Antibody substitutions at the surface of an archaeal VapC9 protein

The target, a VapC9 PIN-like domain-containing protein from Archaea: MALSAGEPVPDLLIDACGWVAVVDARINIDLEIERTIGPANWILPAQAKEEIERLAKARNDLLLDLLTTRVTVIDSEDGHTDDVLVHLAQRLEAPVLTVDKNLKRRLTAVGCAYLEVVRDRSLRLVD

The starting antibody Fv: VH: QITLKESGPTLVKPTQTLTLTCTFSGFSRNTSLIVFSWIRQPPGKALEWLASIWLKDNKYYNPSLKSRLTVTKDTSKNQVVLTMTNMDPVDTATYYCARGRFLLPAYWGQGTLVTVSS VL: DIQMTQSPSSLSTSVGDRVTITCRASQDIGIGLAWYQQKPGKAPKLLIYDLDALKSGVASRFSGSGSGTDFTFTISSLQPEDVATYFCQQYYSYPATFGQGTKLEIK

Modelled complex:
Amino acid sequence: MALSAGEPVPDLLIDACGWVAVVDARINIDLEIERTIGPANWILPAQAKEEIERLAKARNDLLLDLLTTRVTVIDSEDGHTDDVLVHLAQRLEAPVLTVDKNLKRRLTAVGCAYLEVVRDRSLRLVD
Amino acid sequence: QITLKESGPTLVKPTQTLTLTCTFSGFSRNTSLIVFSWIRQPPGKALEWLASIWLKDNKYYNPSLKSRLTVTKDTSKNQVVLTMTNMDPVDTATYYCARGRFLLPAYWGQGTLVTVSS
Amino acid sequence: DIQMTQSPSSLSTSVGDRVTITCRASQDIGIGLAWYQQKPGKAPKLLIYDLDALKSGVASRFSGSGSGTDFTFTISSLQPEDVATYFCQQYYSYPATFGQGTKLEIK
């Protein structure tokens, strides 16, 4: 799956804990994103990128680093990662990849969707 | 309430082009995840997916029929249009419009039977 | 294309009975499986998606289970209004494909 500039596909926001869960579960992320929302532009807030880089170093886990070559990083907002993700999800009308129960509750409360890990190997869209 | 209704000819001669229109209502916002699909069901046979179109205009076609199919939309008129060229009697089927996520049609129209015969 | 093979092709049973319908995929499809109900002359209605997730507004007597290539649709206690054709659909990969259906009747 190849995406180019101007492609009219949905955005997908990535939370650090969501990416870690995908890596740990060894999910085929390309297939599961396509099955659930179709081709998508992967967007990573700068705050989440910093969390992933810290975790990758602490865990010595190169698979976490591979995300950064596949995303568009947004560094346009200050604040806690969860607050940034909720705001971006509303503004972009984009689902968030996350396993954080509090963030899922906040997203649902404002009418935003999320992708979660289920059965340890799959993604599910909750909208 | 989400509604979809198919309209178009019910009888088409072999080799003619079929054009079906799906008129939809019942959503309040344009969202990046909304996908419309065309699915057909020949009498007594399994459903067959034909084409899908995102509200954001990305399009996918069943590879076995791709050369014959075109799907377009006009969100200002709440319409999705399917065009299928070179119709043949084996294309006789009930044609459905549906809305859902990619490859997962959740809300279906009532369908329209299209008969292809001379 | 992923082929979906459904069994039985038809089933006749009594109100209150447990109904089981199976669907087999030609390859592993993860949780990319849905079940539909179609009454004569009506559009299909989505009952279950993501293998076992119940669509909003669908009665709890309907359930799905399975893994890999073998999947089961269950009606825990058949009701008169459940007379219909039921079919599965994979949406693990493009293009989406459907089972041929199971016609369910009441004795």

Binder residues carry H: for the heavy chain or L: for the light chain, and unprefixed residues belong to the target. Numbering is sequential along each chain and follows no antibody scheme.

The site combines a helical stretch around E34, R35 and I37, loops bearing P8, P10, P39 and P95, and a strand containing R124 and L125. Initially the heavy chain covers mostly nonpolar surface, while the light chain faces R35, R119 and R124. All structures and binding effects here are computed predictions, not laboratory measurements. Each variant is built on the best design so far, called the template, and compared with it.

H:N58 grazes E7, P8 and V9, and L:G32 grazes R35. Would H:N58V with L:G32D make a poorer binder? Yes, a far poorer one is predicted. No reliable pose emerges, so contacts cannot explain the loss.

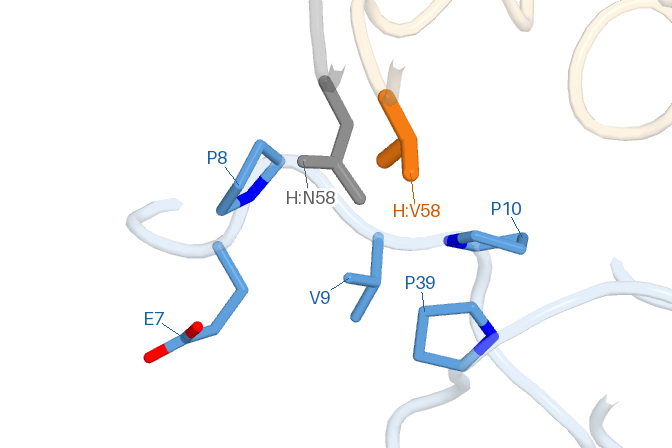
H:N58V near E7, P8 and V9, with the old side chain gray, the new one orange and target residues blue. Throughout, dashed lines are the polar contacts of just the one model drawn; the text follows the consensus of the predictions, so the two can differ.

H:F102 rests on E34 and G38, while L:D50 forms salt bridges with R35 and R124. Is a variant with H:F102Y and L:D50G a poorer binder than the template? Yes, it is predicted to be much poorer. The tyrosine adds a hydrogen bond to E34, but the glycine makes no lasting contact. Losing the salt bridges probably outweighs any gain.

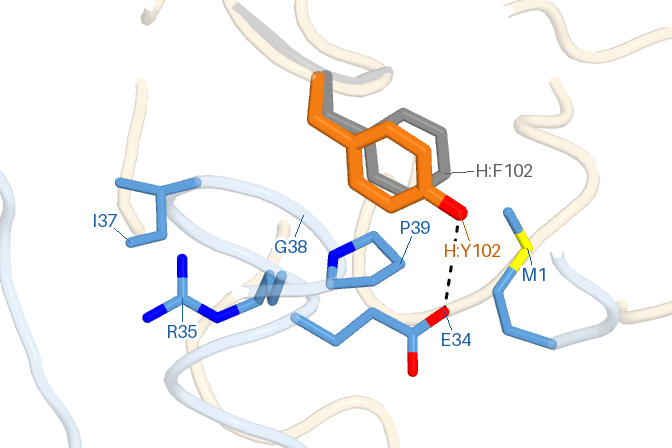
H:F102Y beside E34, I37 and G38.

Is H:F102Y, over E34 and G38, likely to strengthen binding when paired with H:N58G, at the fringe of E7, P8 and V9? Yes, stronger binding is predicted, and this variant becomes the template. The tyrosine hydrogen-bonds to E34 and extends its packing to I37 and P39, while H:Y60 and L:Y94 reach A2. A ring with a hydroxyl seems to suit this partly polar patch, though the glycine may share the credit. The result also points to L:D50G as the cause of the previous loss.

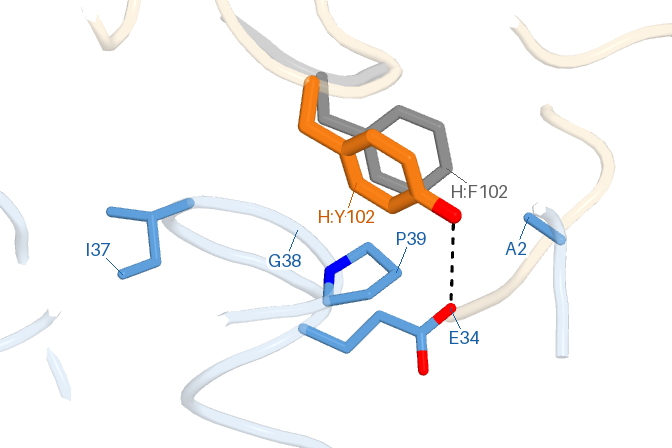
H:F102Y with A2, E34, I37, G38 and P39.

H:W54 lies against P10 and G38, and L:Y94 against A2. Does binding get worse or better with H:W54I and L:Y94V? Most likely neither, so the template stays. The isoleucine meets V9 and P10, and H:K56 gains a salt bridge to D11, but H:Y102 loses its hydrogen bond to E34. Gains and losses may cancel.

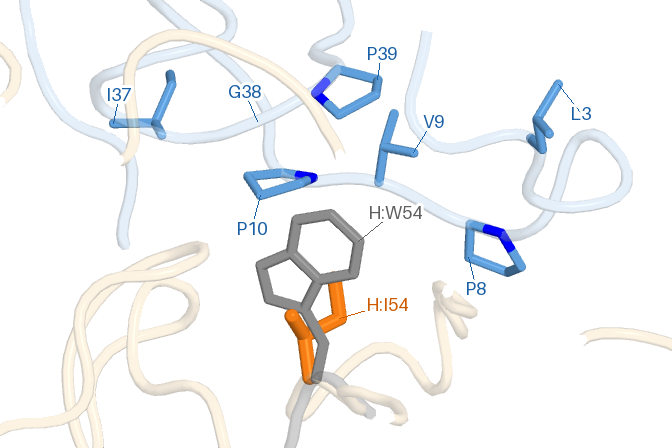
H:W54I near V9, P10 and G38.

H:Y102 spans E34, I37, G38 and P39, and L:D50 pairs with R35 and R124. What do H:Y102N and L:D50Q mean for target engagement? Probably far weaker engagement. The model finds no dependable pose. Removing an aromatic ring and a negative charge together plausibly weakens the hold of both chains.

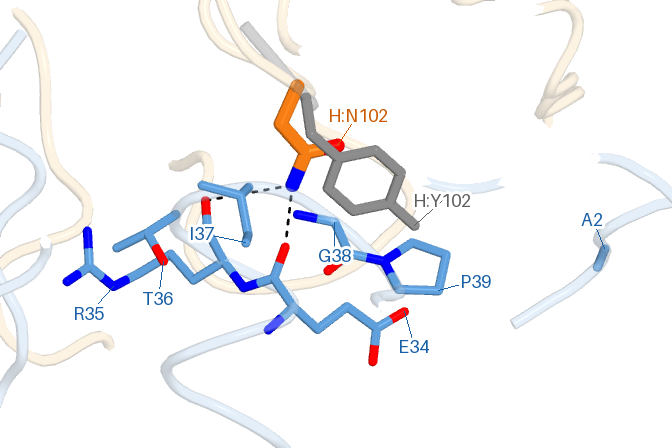
H:Y102N near E34, I37, G38 and P39.

Could H:Y102E, replacing that same ring, boost binding together with L:L51F, where the leucine just brushes R119? No, binding is expected to fall sharply. The pose is uncertain, but glutamate would give up the ring's packing and might repel E34. The phenylalanine's part cannot be separated.

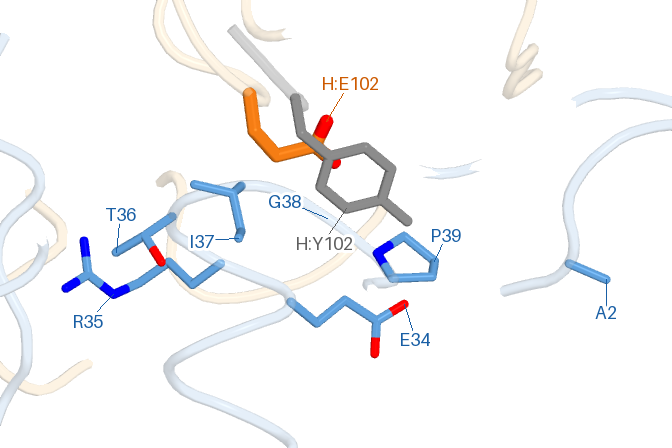
H:Y102E near E34, R35 and I37.

L:D50 forms salt bridges with R35 and R124, and L:D52 with R119 and R124. Would L:D50L and L:D52N make a poorer binder? Yes, a much poorer one in the model, with no trustworthy pose. Both replacements are neutral, suggesting that this arginine cluster needs negative charge opposite it.

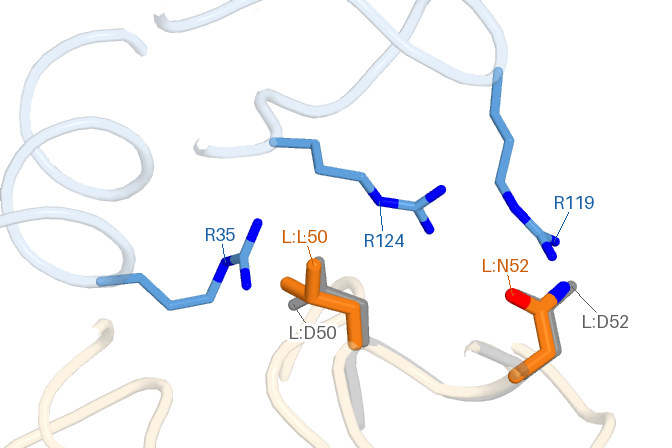
L:D50L and L:D52N, laid onto the template's pose, with R35, R119 and R124.

H:R29 contacts G111, and L:Y92 contacts L31 of the target. Is a variant with H:R29N and L:Y92V a poorer binder? No, it is predicted to be about equivalent. Both contacts survive and the valine also reaches R35, although L:D52 loses its bridge to R124. Neither large side chain appears essential.

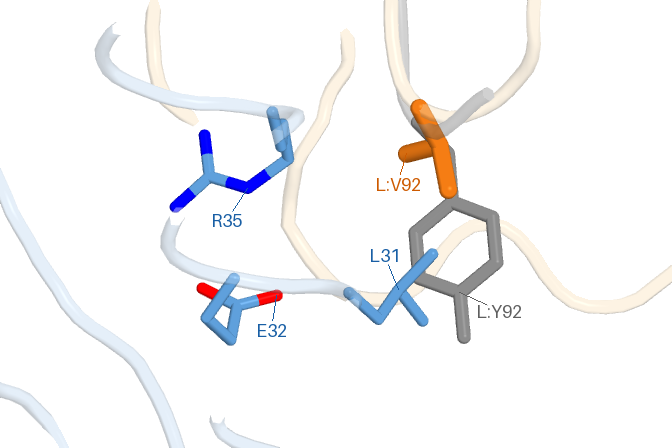
L:Y92V beside target residues L31, E32 and R35.

H:N30 hydrogen-bonds to the backbone of A113, and H:K56 forms a salt bridge with E93. Are H:N30H and H:K56L likely to tighten binding? No, it is likely unchanged. The histidine bonds to the backbones of G111 and A113, and the leucine settles against P8, V9 and P10. These gains may only offset the lost salt bridge and a lost contact between L:Y92 and the target's L31.

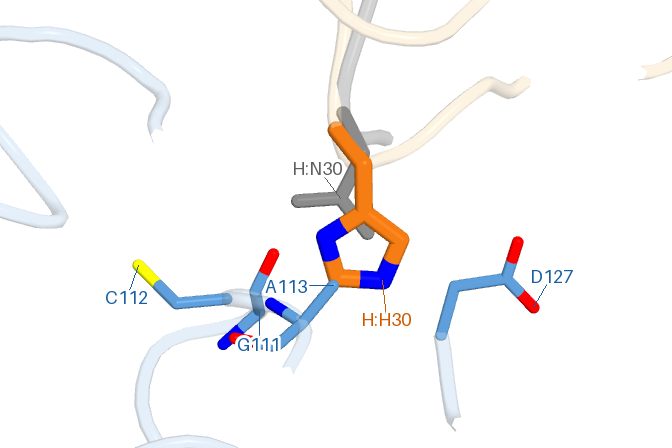
H:N30H with G111, C112, A113 and D127.

H:W54 covers P10 and G38, while H:G58 skims E7 and P8. Does binding get worse or better with H:W54R and H:G58Q? Most likely neither. The arginine keeps the P10 contact and bonds to the backbone of I37, and the glutamine meets the target's L3 and V9. A long polar side chain can apparently stand in for the tryptophan.

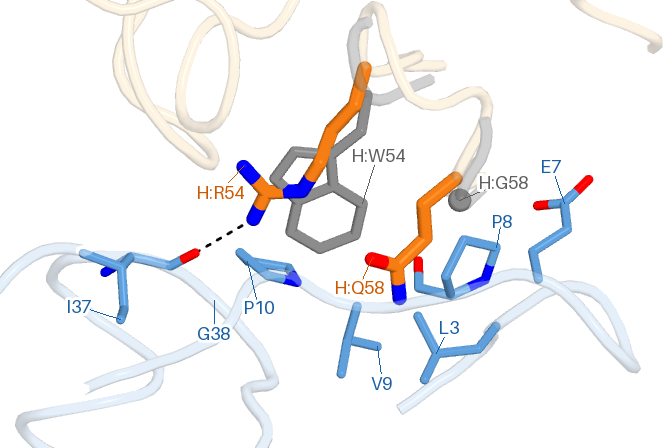
H:W54R and H:G58Q near target residues L3, V9, P10 and I37.

L:Y91 leans on R35, whereas L:S93 has no lasting target contact. How do L:Y91N and L:S93D affect engagement? Probably very little. The asparagine scarcely reaches R35, the aspartate sits near the like-charged E34, and H:Y102 loses its hydrogen bond. These changes look unfavorable, so the contacts do not explain the level result.

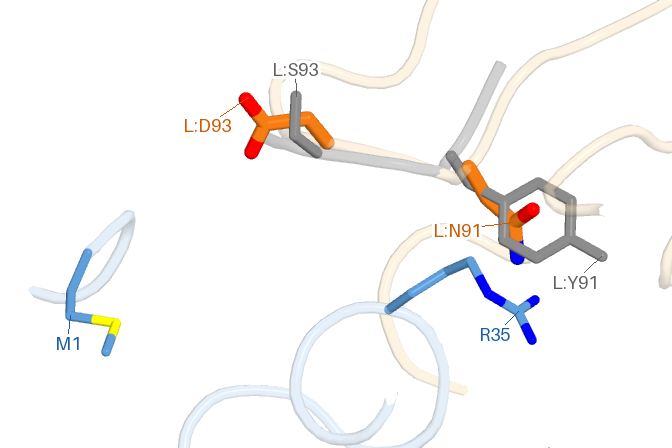
L:Y91N and L:S93D with M1 and R35.

H:R29 sits against G111, and H:W54 against P10 and G38. Could H:R29I with H:W54Y boost binding? No, it likely stays level. The isoleucine only grazes G111, while the tyrosine holds P10 and bonds to the backbone of I37. As with arginine, a hydrogen bond may compensate for reduced packing.

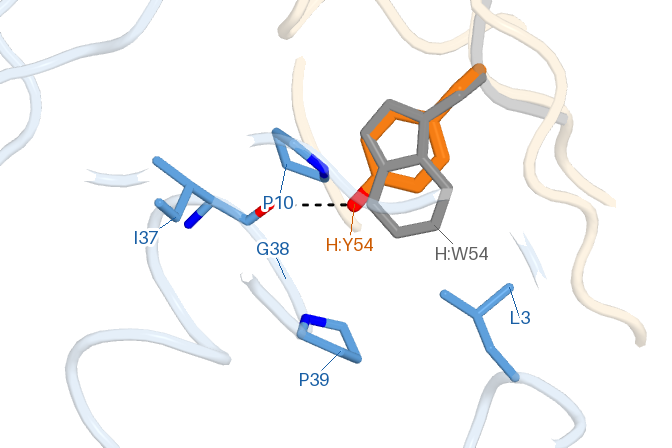
H:W54Y near P10, I37 and G38.

Suppose H:W54N replaces the ring over P10 and G38, and L:L33V changes a residue with no stable target contact. Would the binder become poorer? No, it is predicted to be better, and it becomes the template. The asparagine hydrogen-bonds to the backbone of P8. Nearby, H:K56 now lies against P8 and P10 and bonds to the backbone of V9. A smaller residue may let these loops fit together more closely, though an indirect contribution from L:L33V is possible.

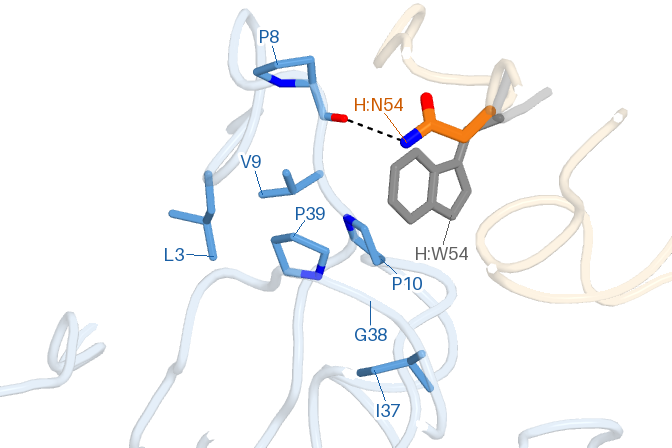
H:W54N beside P8, V9 and P10.

H:N30 now only brushes E93, A113 and D127, while L:D50 pairs with R35 and R124. Is a variant with H:N30K and L:D50E a poorer binder than the template? No, it is computed to be about equal, and the template stays. The lysine makes little contact. The glutamate keeps the bridge to R35, although both it and L:D52 lack the bridges to R124. Retaining the charge may matter more here than exact geometry.

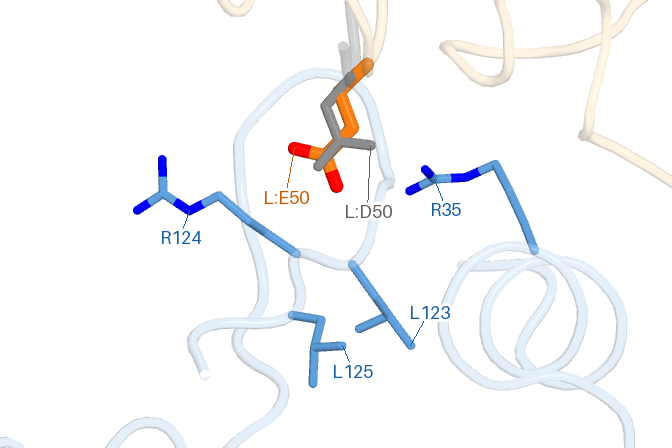
L:D50E with R35 and R124.

H:K56 lies along P8, V9 and P10 and forms a salt bridge with D11, while L:G32 lightly touches R35. Are H:K56F and L:G32E likely to strengthen binding? No, it is likely far weaker, and no reliable pose is found. Phenylalanine cannot reproduce the lysine's polar bonds, but leucine is tolerated there on an earlier template, so suspicion also falls on replacing the glycine.

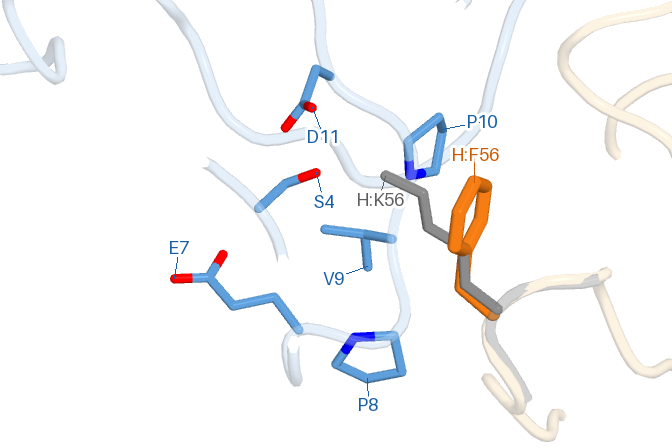
H:K56F, laid onto the template's pose, with P8, V9, P10 and D11.

H:S32 bonds to the backbone of E93, and L:Y91 rests on R35. Does binding get worse or better with H:S32G and L:Y91R? Most likely neither. The arginine bonds to the backbones of R35 and T36. That may balance its proximity to R35's positive charge and the loss of the bonds from H:S32 to E93, H:Y102 to E34 and L:D50 to R124's charged group.

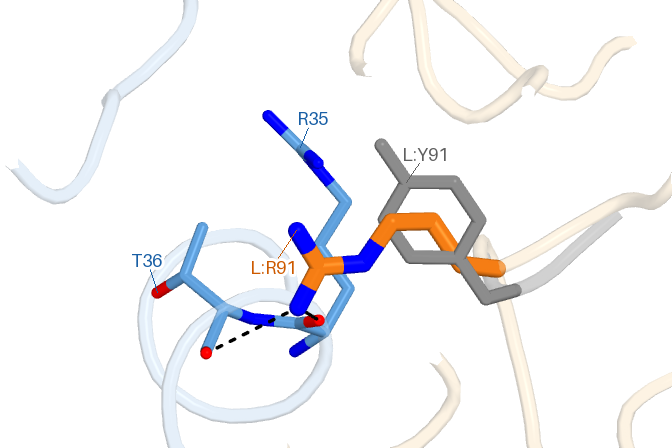
L:Y91R beside R35 and T36.

H:L33 nestles among P10, I37, P95 and L125, and L:G32 grazes R35. Could H:L33F with L:G32D boost binding? No, a large drop is predicted. The phenylalanine reaches A113 and D127 and the aspartate forms a salt bridge with R35, but H:K56 loses its hold on P8 and V9, and H:S32 its packing against E93. Added bulk at either position may shift the fit. Every variant with an acid replacing L:G32 fares far worse, although that substitution is never tested alone.

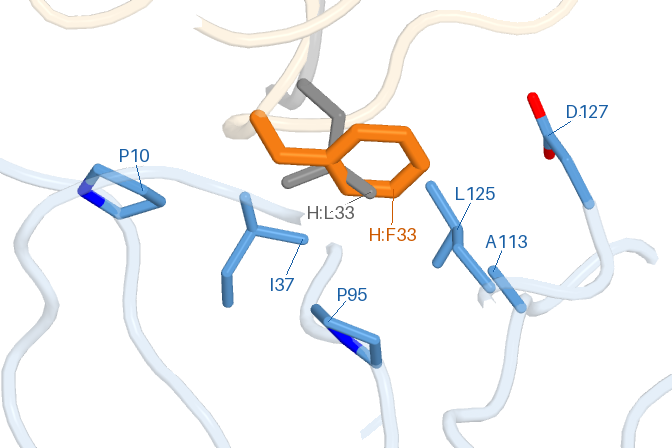
H:L33F among P10, I37, P95, A113, L125 and D127.

The best design overall carries H:W54N, H:N58G, H:F102Y and L:L33V. It is predicted to bind better than the start, and its interface is modelled with confidence.

Its sequence: VH: QITLKESGPTLVKPTQTLTLTCTFSGFSRNTSLIVFSWIRQPPGKALEWLASINLKDGKYYNPSLKSRLTVTKDTSKNQVVLTMTNMDPVDTATYYCARGRYLLPAYWGQGTLVTVSS VL: DIQMTQSPSSLSTSVGDRVTITCRASQDIGIGVAWYQQKPGKAPKLLIYDLDALKSGVASRFSGSGSGTDFTFTISSLQPEDVATYFCQQYYSYPATFGQGTKLEIK

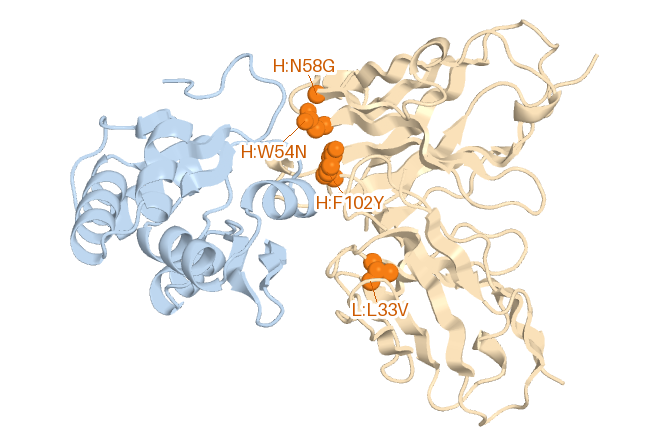
The final complex, with the target pale blue, the binder pale orange and side chains that differ from the start as orange spheres.

What does this target want from a binder? In the light chain, the predictions favor acidic residues at L:50 and L:52 facing R35 and R124, with glutamate tolerated at L:50. In the heavy chain, they favor an aromatic residue at H:102, where tyrosine both packs and bonds to E34, and leucine at H:33 in the nonpolar patch around I37 and L125. The stretch from P8 to D11 is best served by a small polar residue at H:54 alongside lysine at H:56, with glycine at H:58.

Positions H:29, H:30, H:32 and L:91 through L:94 accept the substitutions tried with little predicted effect. The predictions argue against neutralizing L:D50, removing the ring at H:102, placing an acid at L:32 and possibly enlarging H:L33. Because every variant pairs two substitutions, these preferences for individual positions remain inferences.